A review of nanobody variants against a bacterial Activator of Hsp90 ATPase homologue

The starting design is a 124-residue nanobody set against a patch of helices, strands and loops on a bacterial Activator of Hsp90 ATPase homologue 1/2-like C-terminal domain-containing protein. All structures and binding effects here are model predictions, and experiments might show otherwise.

Target sequence: MATLNNNFAKAEMLIRKPVSEVFQAFIDPEVTRKFWFTKGSEKLEQGKSAVWTWEMYGFSLTVLTKIIEKNKRIIIEWGNKGEETIVEWIFTSLNEKETFVSITNSNFQGEIDKIITEVRNSTEGFTLVLAGAKAYLEHQIQLNLVLDRFPKGLS

Starting nanobody: EVQLVESGGGVVQPGGSLRLSCAASGFPFEYSTQEWVRQAPGKGPEWVSSIDPPRDETLYADSVKGRFTISRDNSKNTLYLQMNSLRPEDTALYYCARGHDIYVIQASGYSSYSSQGTLVTVSS

Numbering runs sequentially along each chain and follows no antibody scheme. The binder's three loops meet at target F150, which touches Y31 of CDR1, P53 and P54 of CDR2, and I102 and Y103 of CDR3. CDR3 also reaches target F59, W78 and the helix bearing S122 and G125. Nearby, binder L59 rests on target D113 and T117, while binder E35, E57 and K65 form salt bridges with target K114, R120 and D113, respectively. Each variant is made from the current lead, initially this design, and compared with it.

I102P+Y103W+G109L, in CDR3, is predicted to strengthen binding and becomes the current lead. The pose shifts, and binder P102 trades target F59 for N121, keeps F150 and makes a backbone hydrogen bond with S122. Where the tyrosine met only target F150, the larger tryptophan also reaches W54, G125, V146 and R149. Binder L109 merely grazes target N80. Wider packing and a stiffer loop may both help, but no mutation can be credited alone.

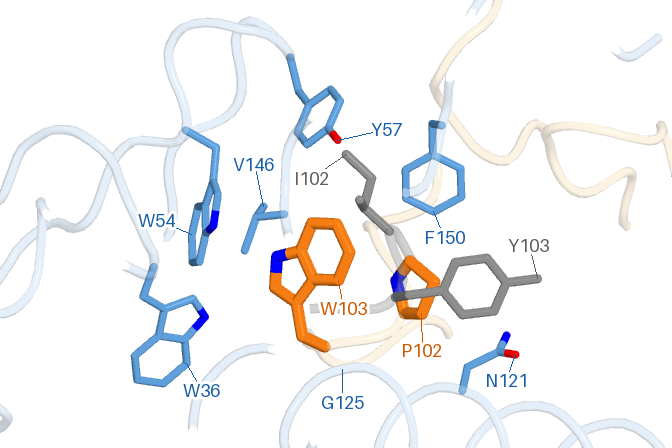
Y103W and I102P near target W54, N121, G125, V146 and F150, with old side chains gray, new ones orange and target residues blue. In every panel, a dashed line is a polar contact in that particular model; the text counts only contacts that most of the models share.

P28F+P54Y+R98I underperforms in silico and is dropped. In the current lead, binder P28 in CDR1 lies against target Y57, binder P54 covers target F150 and L154, and R98, at the base of CDR3, touches target F59 and hydrogen bonds to the G58 backbone. The variant has no reliable pose. Crowding by the new rings or loss of the arginine's hydrogen bond could be responsible.

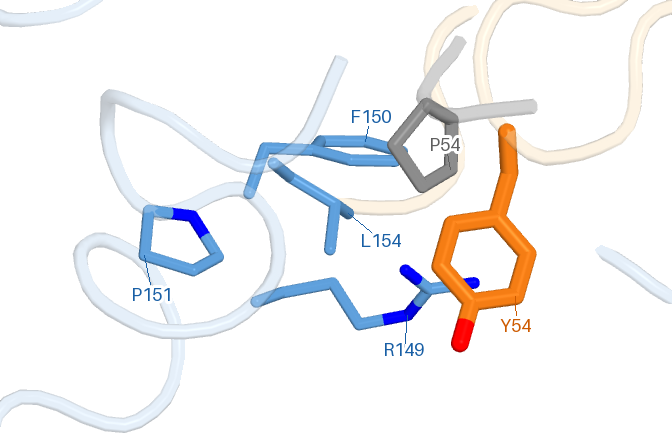
P54Y beside target R149, F150, P151 and L154.

With D52M in CDR2, predicted affinity increases, and the mutation is carried forward. The aspartate only brushes target T117 and N121, whereas methionine packs against T117, and binder R55 gains contact with target L154. A flexible, nonpolar side chain probably suits this helix surface better than a charge with no partner.

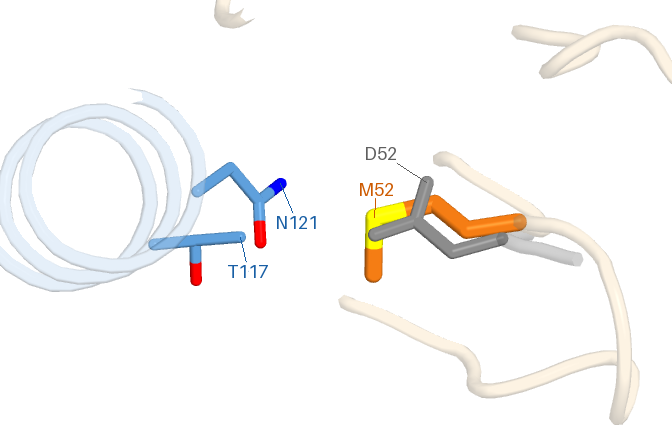
D52M next to target T117 and N121.

P54R, in the same loop, is predicted to weaken binding, so proline stays. Arginine keeps contact with target L154 but leaves F150. The pose shifts, and although binder Y31 gains contacts with target P151 and K152, binder M52 and R55 lose their packing. The compact proline ring may both fit the target phenylalanine and hold CDR2 in shape.

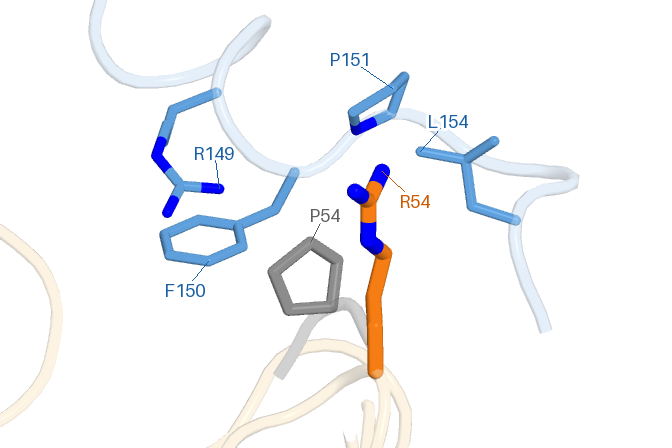
P54R with target R149, F150, P151 and L154.

E57Y, further along CDR2, is strongly disfavored by the calculation and is set aside. The glutamate, salt-bridged to target R120 at the start, only just reaches it in the current lead, and the variant cannot be placed with confidence. Lost charge complementarity or added bulk may matter, but so light a contact does not explain so large a drop.

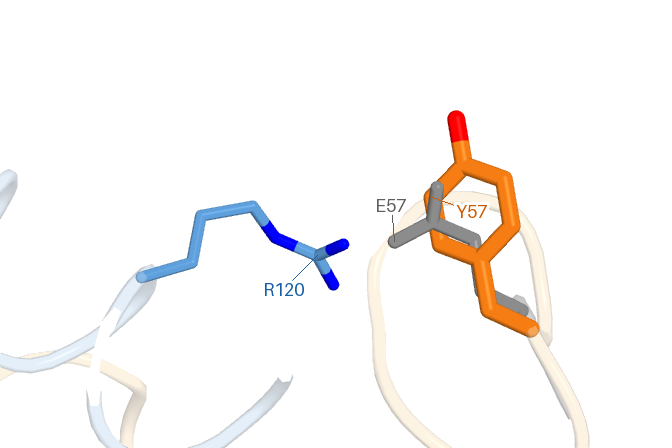
E57Y beside target R120.

P102Q+L109I leaves predicted binding about the same, and the current lead stands. Binder P102 has no persistent contact in this lead, while glutamine reaches target F108, E118 and S122. Binder position 109 stays peripheral, grazing target N80 instead of E83. Binder V104 and S108 also gain contacts with target W54 and N80, respectively, yet the additions bring no net benefit.

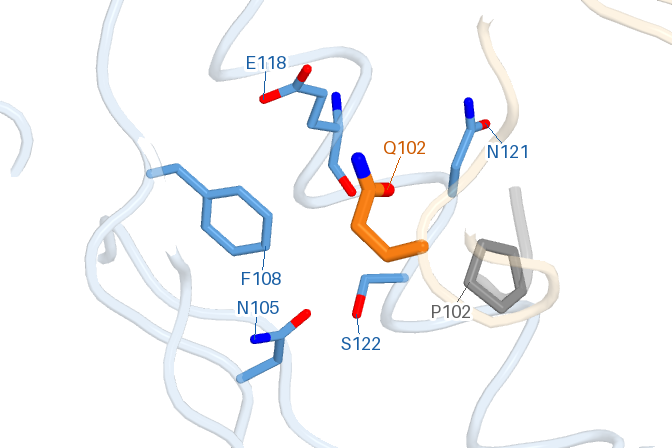
P102Q among target F108, E118, N121 and S122, with the old binder laid onto the new pose.

For P54Q+V104I, predicted binding is weaker, and neither mutation is kept. Glutamine preserves the packing on target F150 and L154 and adds a hydrogen bond to the P151 backbone. In CDR3, isoleucine reaches target F59 where valine had no steady partner. However, the pose shifts and binder L59 loses target D113. Giving up the proline's rigidity would fit the other results at binder position 54, though the isoleucine may contribute.

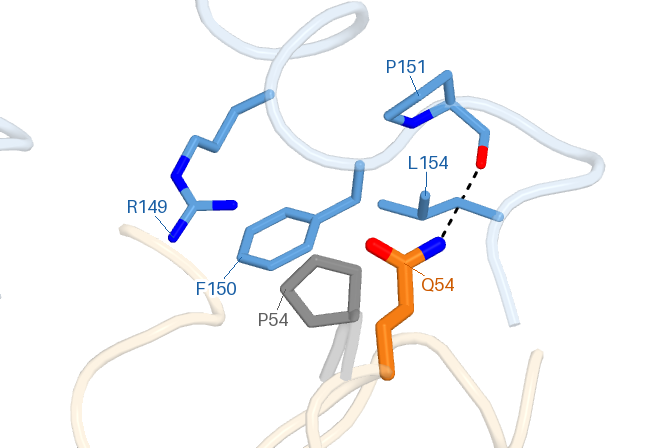
P54Q alongside target R149, F150, P151 and L154.

S108N+S111D, late in CDR3, makes little difference to predicted affinity and is not adopted. The hydrogen bond from binder S108 to target N80 becomes a glancing touch, and binder position 111 has no steady contact before or after. Binder W103, V104 and Y110 gain packing on target F150, W54 and K81, respectively. Either these gains offset the lost bond or the bond matters little.

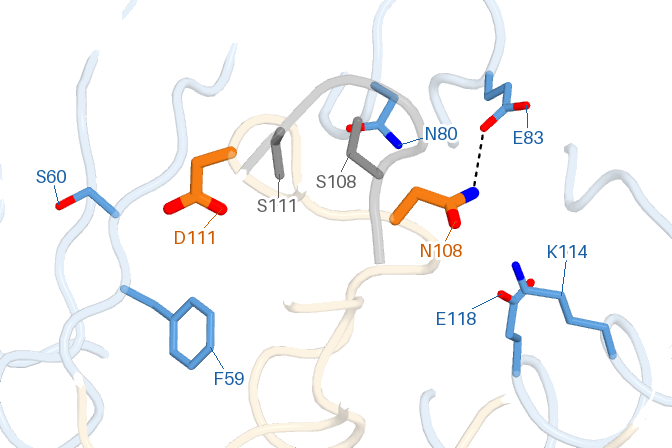
S108N and S111D near target F59, N80, E83 and K114, with the old binder laid onto the new pose.

L59F, in the strand leaving CDR2, underperforms badly in silico, and leucine is retained. The leucine fits against target D113, K114 and T117, while the variant yields no dependable pose. A rigid aromatic ring may be too large for this spot against the helix, amid the salt bridges.

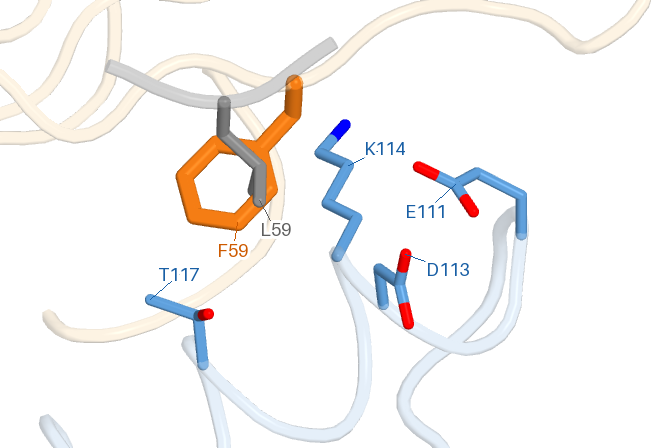
L59F facing target E111, D113, K114 and T117.

With D56G+P102G, predicted affinity decreases, leaving the current lead in place. Binder position 56 in CDR2 grazes target S155 either way, and binder G102 skims target N121 and S122 where proline had no steady contact. Binder R55 loses target L154, although new contacts appear with target R149, F150 and S155. The contacts give no clear explanation, but two added glycines may make the loops costlier to order.

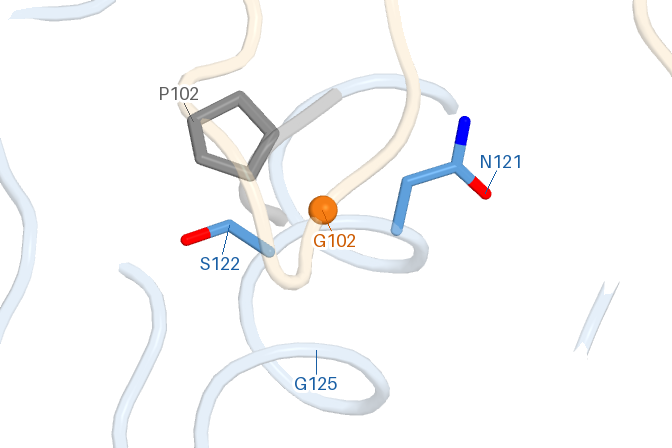
P102G near target N121, S122 and G125, with the old binder laid onto the new pose.

D101P, in CDR3, is favored by the calculation and joins the current lead. The aspartate has no stable partner, whereas proline packs against target F59. As the pose shifts, binder V104 gains target W54, and binder L59 gives up target D113 and K114. A nonpolar ring plausibly suits this aromatic patch, and consecutive prolines may help set the loop's shape.

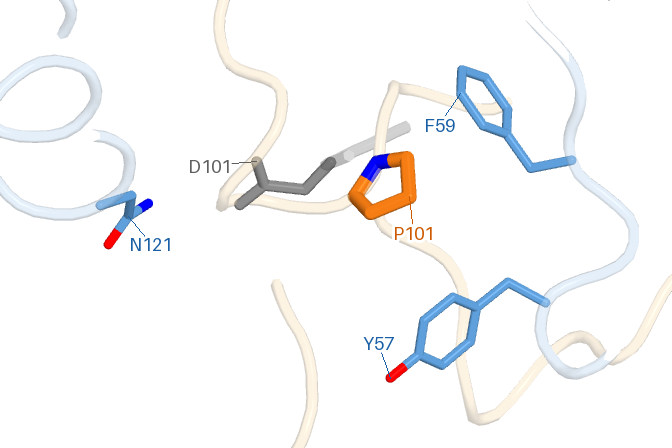
D101P beside target Y57, F59 and N121.

P101A+P102R+W103Y is predicted to weaken binding greatly and is discarded. In the current lead, the two prolines cover target F59, N121 and F150, and the tryptophan touches target Y57, G125, V146 and F150. No trustworthy pose emerges once all three change. Losing both prolines may loosen the loop, but the individual effects cannot be separated.

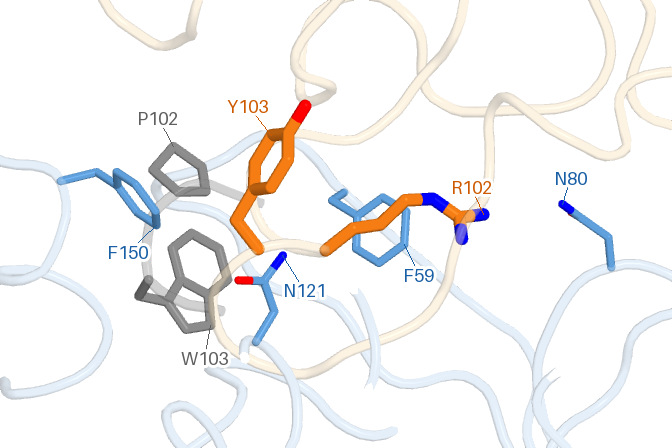
W103Y and P102R with target F59, N80, N121 and F150, with the old binder laid onto the new pose.

After L109S, predicted binding is essentially unchanged, so the current lead keeps its leucine. Leucine brushes target N80 and E83, and serine brushes target N80 and K114. Contacts gained elsewhere, including binder I105 on target W78, give no advantage. This CDR3 position seems to sit at the rim, where side chain chemistry counts for little.

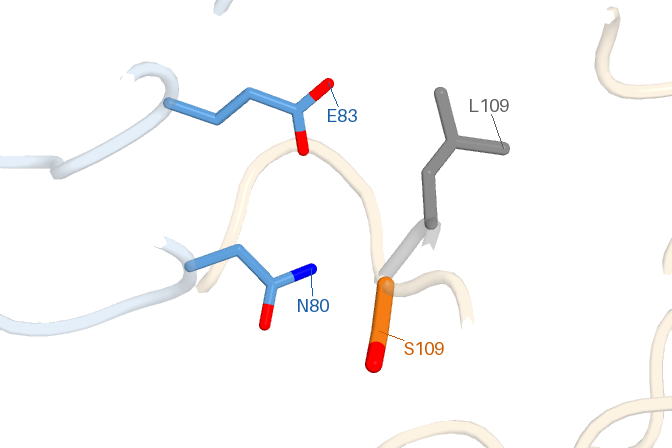
L109S near target N80 and E83.

L59F, now on the lead carrying D101P, gives much weaker predicted binding and is again rejected. This time there is a pose, in which phenylalanine touches target T117 just as leucine does, while binder R55 loses target L154. That modest change hardly accounts for the penalty, but the same result on two backgrounds suggests that the ring fits poorly here.

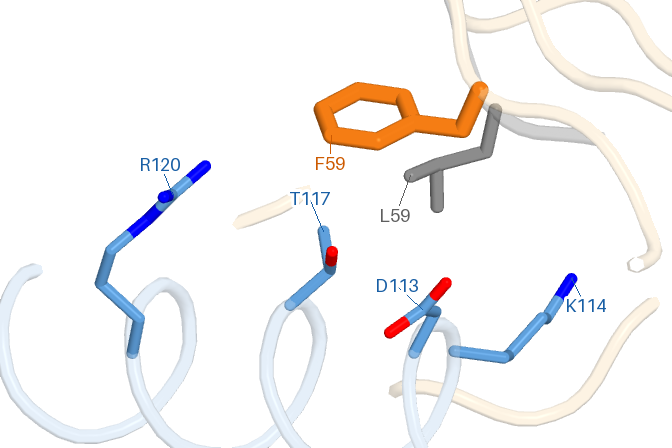
L59F with target D113, K114, T117 and R120.

P53W, in CDR2, is disfavored by the calculation and goes no further. Tryptophan keeps the proline's contact with target F150 and adds P151, but binder R55 loses target L154 and framework residue N74 loses its hydrogen bond to target S155. The bulky ring may disturb how the target's C-terminal tail lies against the binder.

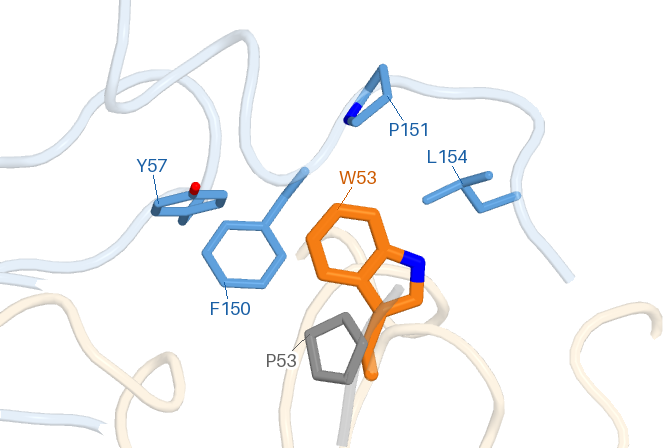
P53W among target Y57, F150, P151 and L154.

W103G+Q106G outperforms the current lead in silico and replaces it. The tryptophan's packing on target Y57, G125, V146 and F150 disappears, as does the glutamine's on target W78. Instead, binder G103 forms a backbone-to-backbone hydrogen bond with target G125, and the backbone of binder G106 bonds to target N105 and S122. Binder V104 moves from target W54 to V146 and R149, and binder P101 gains target F150. Removing the side chains apparently lets the CDR3 backbone approach closely while its neighbors take over the packing, though neither glycine is tested alone.

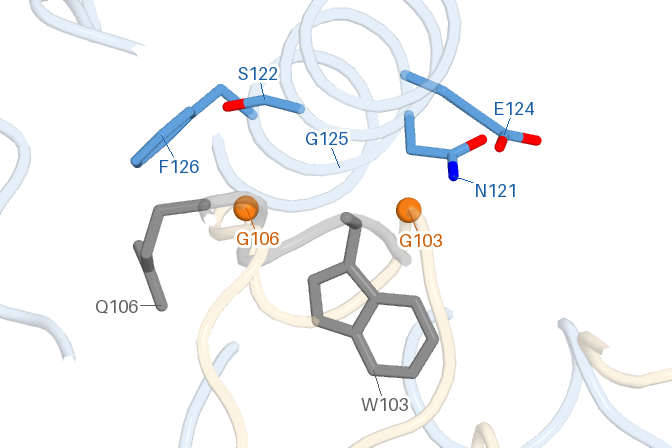
Q106G and W103G near target N121, S122, G125 and F126, with the old binder laid onto the new pose.

With P101E+Y110F, both in CDR3, predicted affinity decreases, and the pair is left out. Glutamate exchanges the proline's packing on target Y57 and F150 for a hydrogen bond to N121, and phenylalanine only grazes target N80, where tyrosine packed. Despite some new contacts, binder P102 loses target F150, and binder G103 and I105 lose their backbone hydrogen bonds to target G125 and W36. A charge beside the aromatic patch may unsettle the loop, although the missing hydroxyl could also matter.

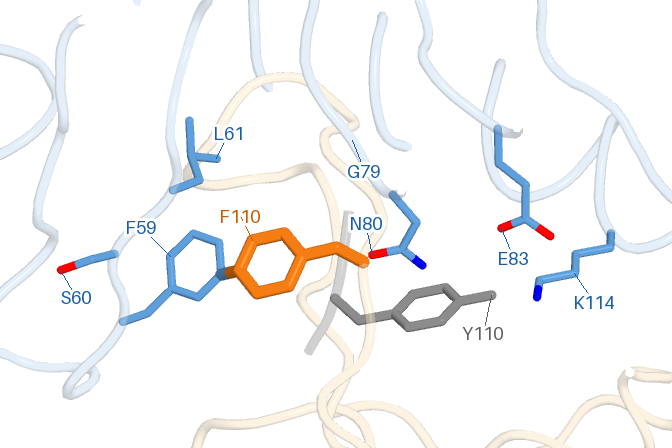
Y110F near target F59, N80, E83 and K114.

R98K+I105D is predicted to weaken binding and is not carried forward. Lysine preserves the arginine's hydrogen bond to the backbone of target G58, and binder Y31 gains target P151. Aspartate still touches target W54, but lacks the isoleucine's packing on target F59 and its backbone bond to W36. Placing a charge among these aromatic residues is the likelier cause, though it is not isolated.

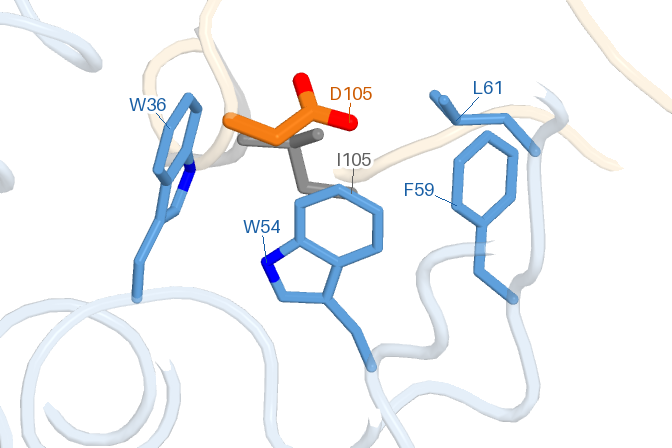
I105D among target W36, W54, F59 and L61.

The best design overall is the starting nanobody with D52M+D101P+I102P+Y103G+Q106G+G109L. Its predicted binding is far stronger than that of the start, and its interface is modelled with confidence.

Final nanobody: EVQLVESGGGVVQPGGSLRLSCAASGFPFEYSTQEWVRQAPGKGPEWVSSIMPPRDETLYADSVKGRFTISRDNSKNTLYLQMNSLRPEDTALYYCARGHPPGVIGASLYSSYSSQGTLVTVSS

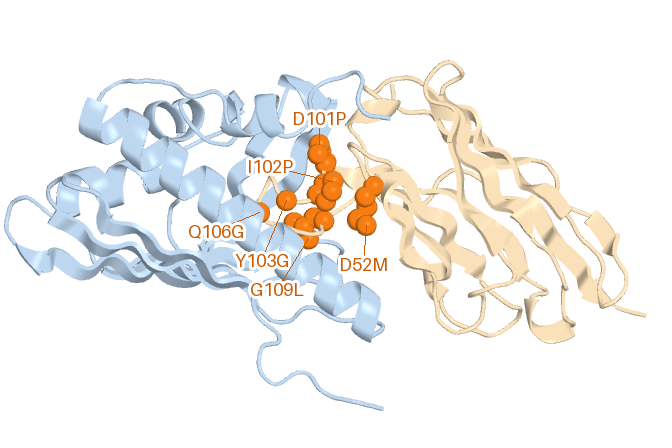
The whole final complex, with the target pale blue, the binder pale orange and side chains that differ from the start as orange spheres.

The predictions favor a binder that surrounds target F150 and covers the neighboring aromatic residues with mostly nonpolar side chains. Binder Y31, P53, P54, P101, P102 and V104 all meet that phenylalanine, while binder I105 lies on target W54 and F59. Proline is best supported at binder positions 53, 54 and 101, and glutamine is tolerated at 102 in an earlier lead. Glycines at binder positions 103 and 106 are favored as a pair, with backbone hydrogen bonds to target G125, N105 and S122. Against target T117, the preferred binder residues are M52 and L59, flanked by E35, E57 and K65, whose charges complement target K114, R120 and D113.

The calculation disfavors aromatic replacements at binder positions 53, 57 and 59, most strongly the latter two, and every tested variant that replaces binder P54. Acidic residues at binder positions 101 and 105 also look best avoided, although the evidence at 105 comes from a double mutation. Binder positions 108, 109 and 111 appear tolerant of the changes tried. Extra contacts alone are a poor guide on this target, where the predictions seem to reward loop shape and close fit more than side chain size.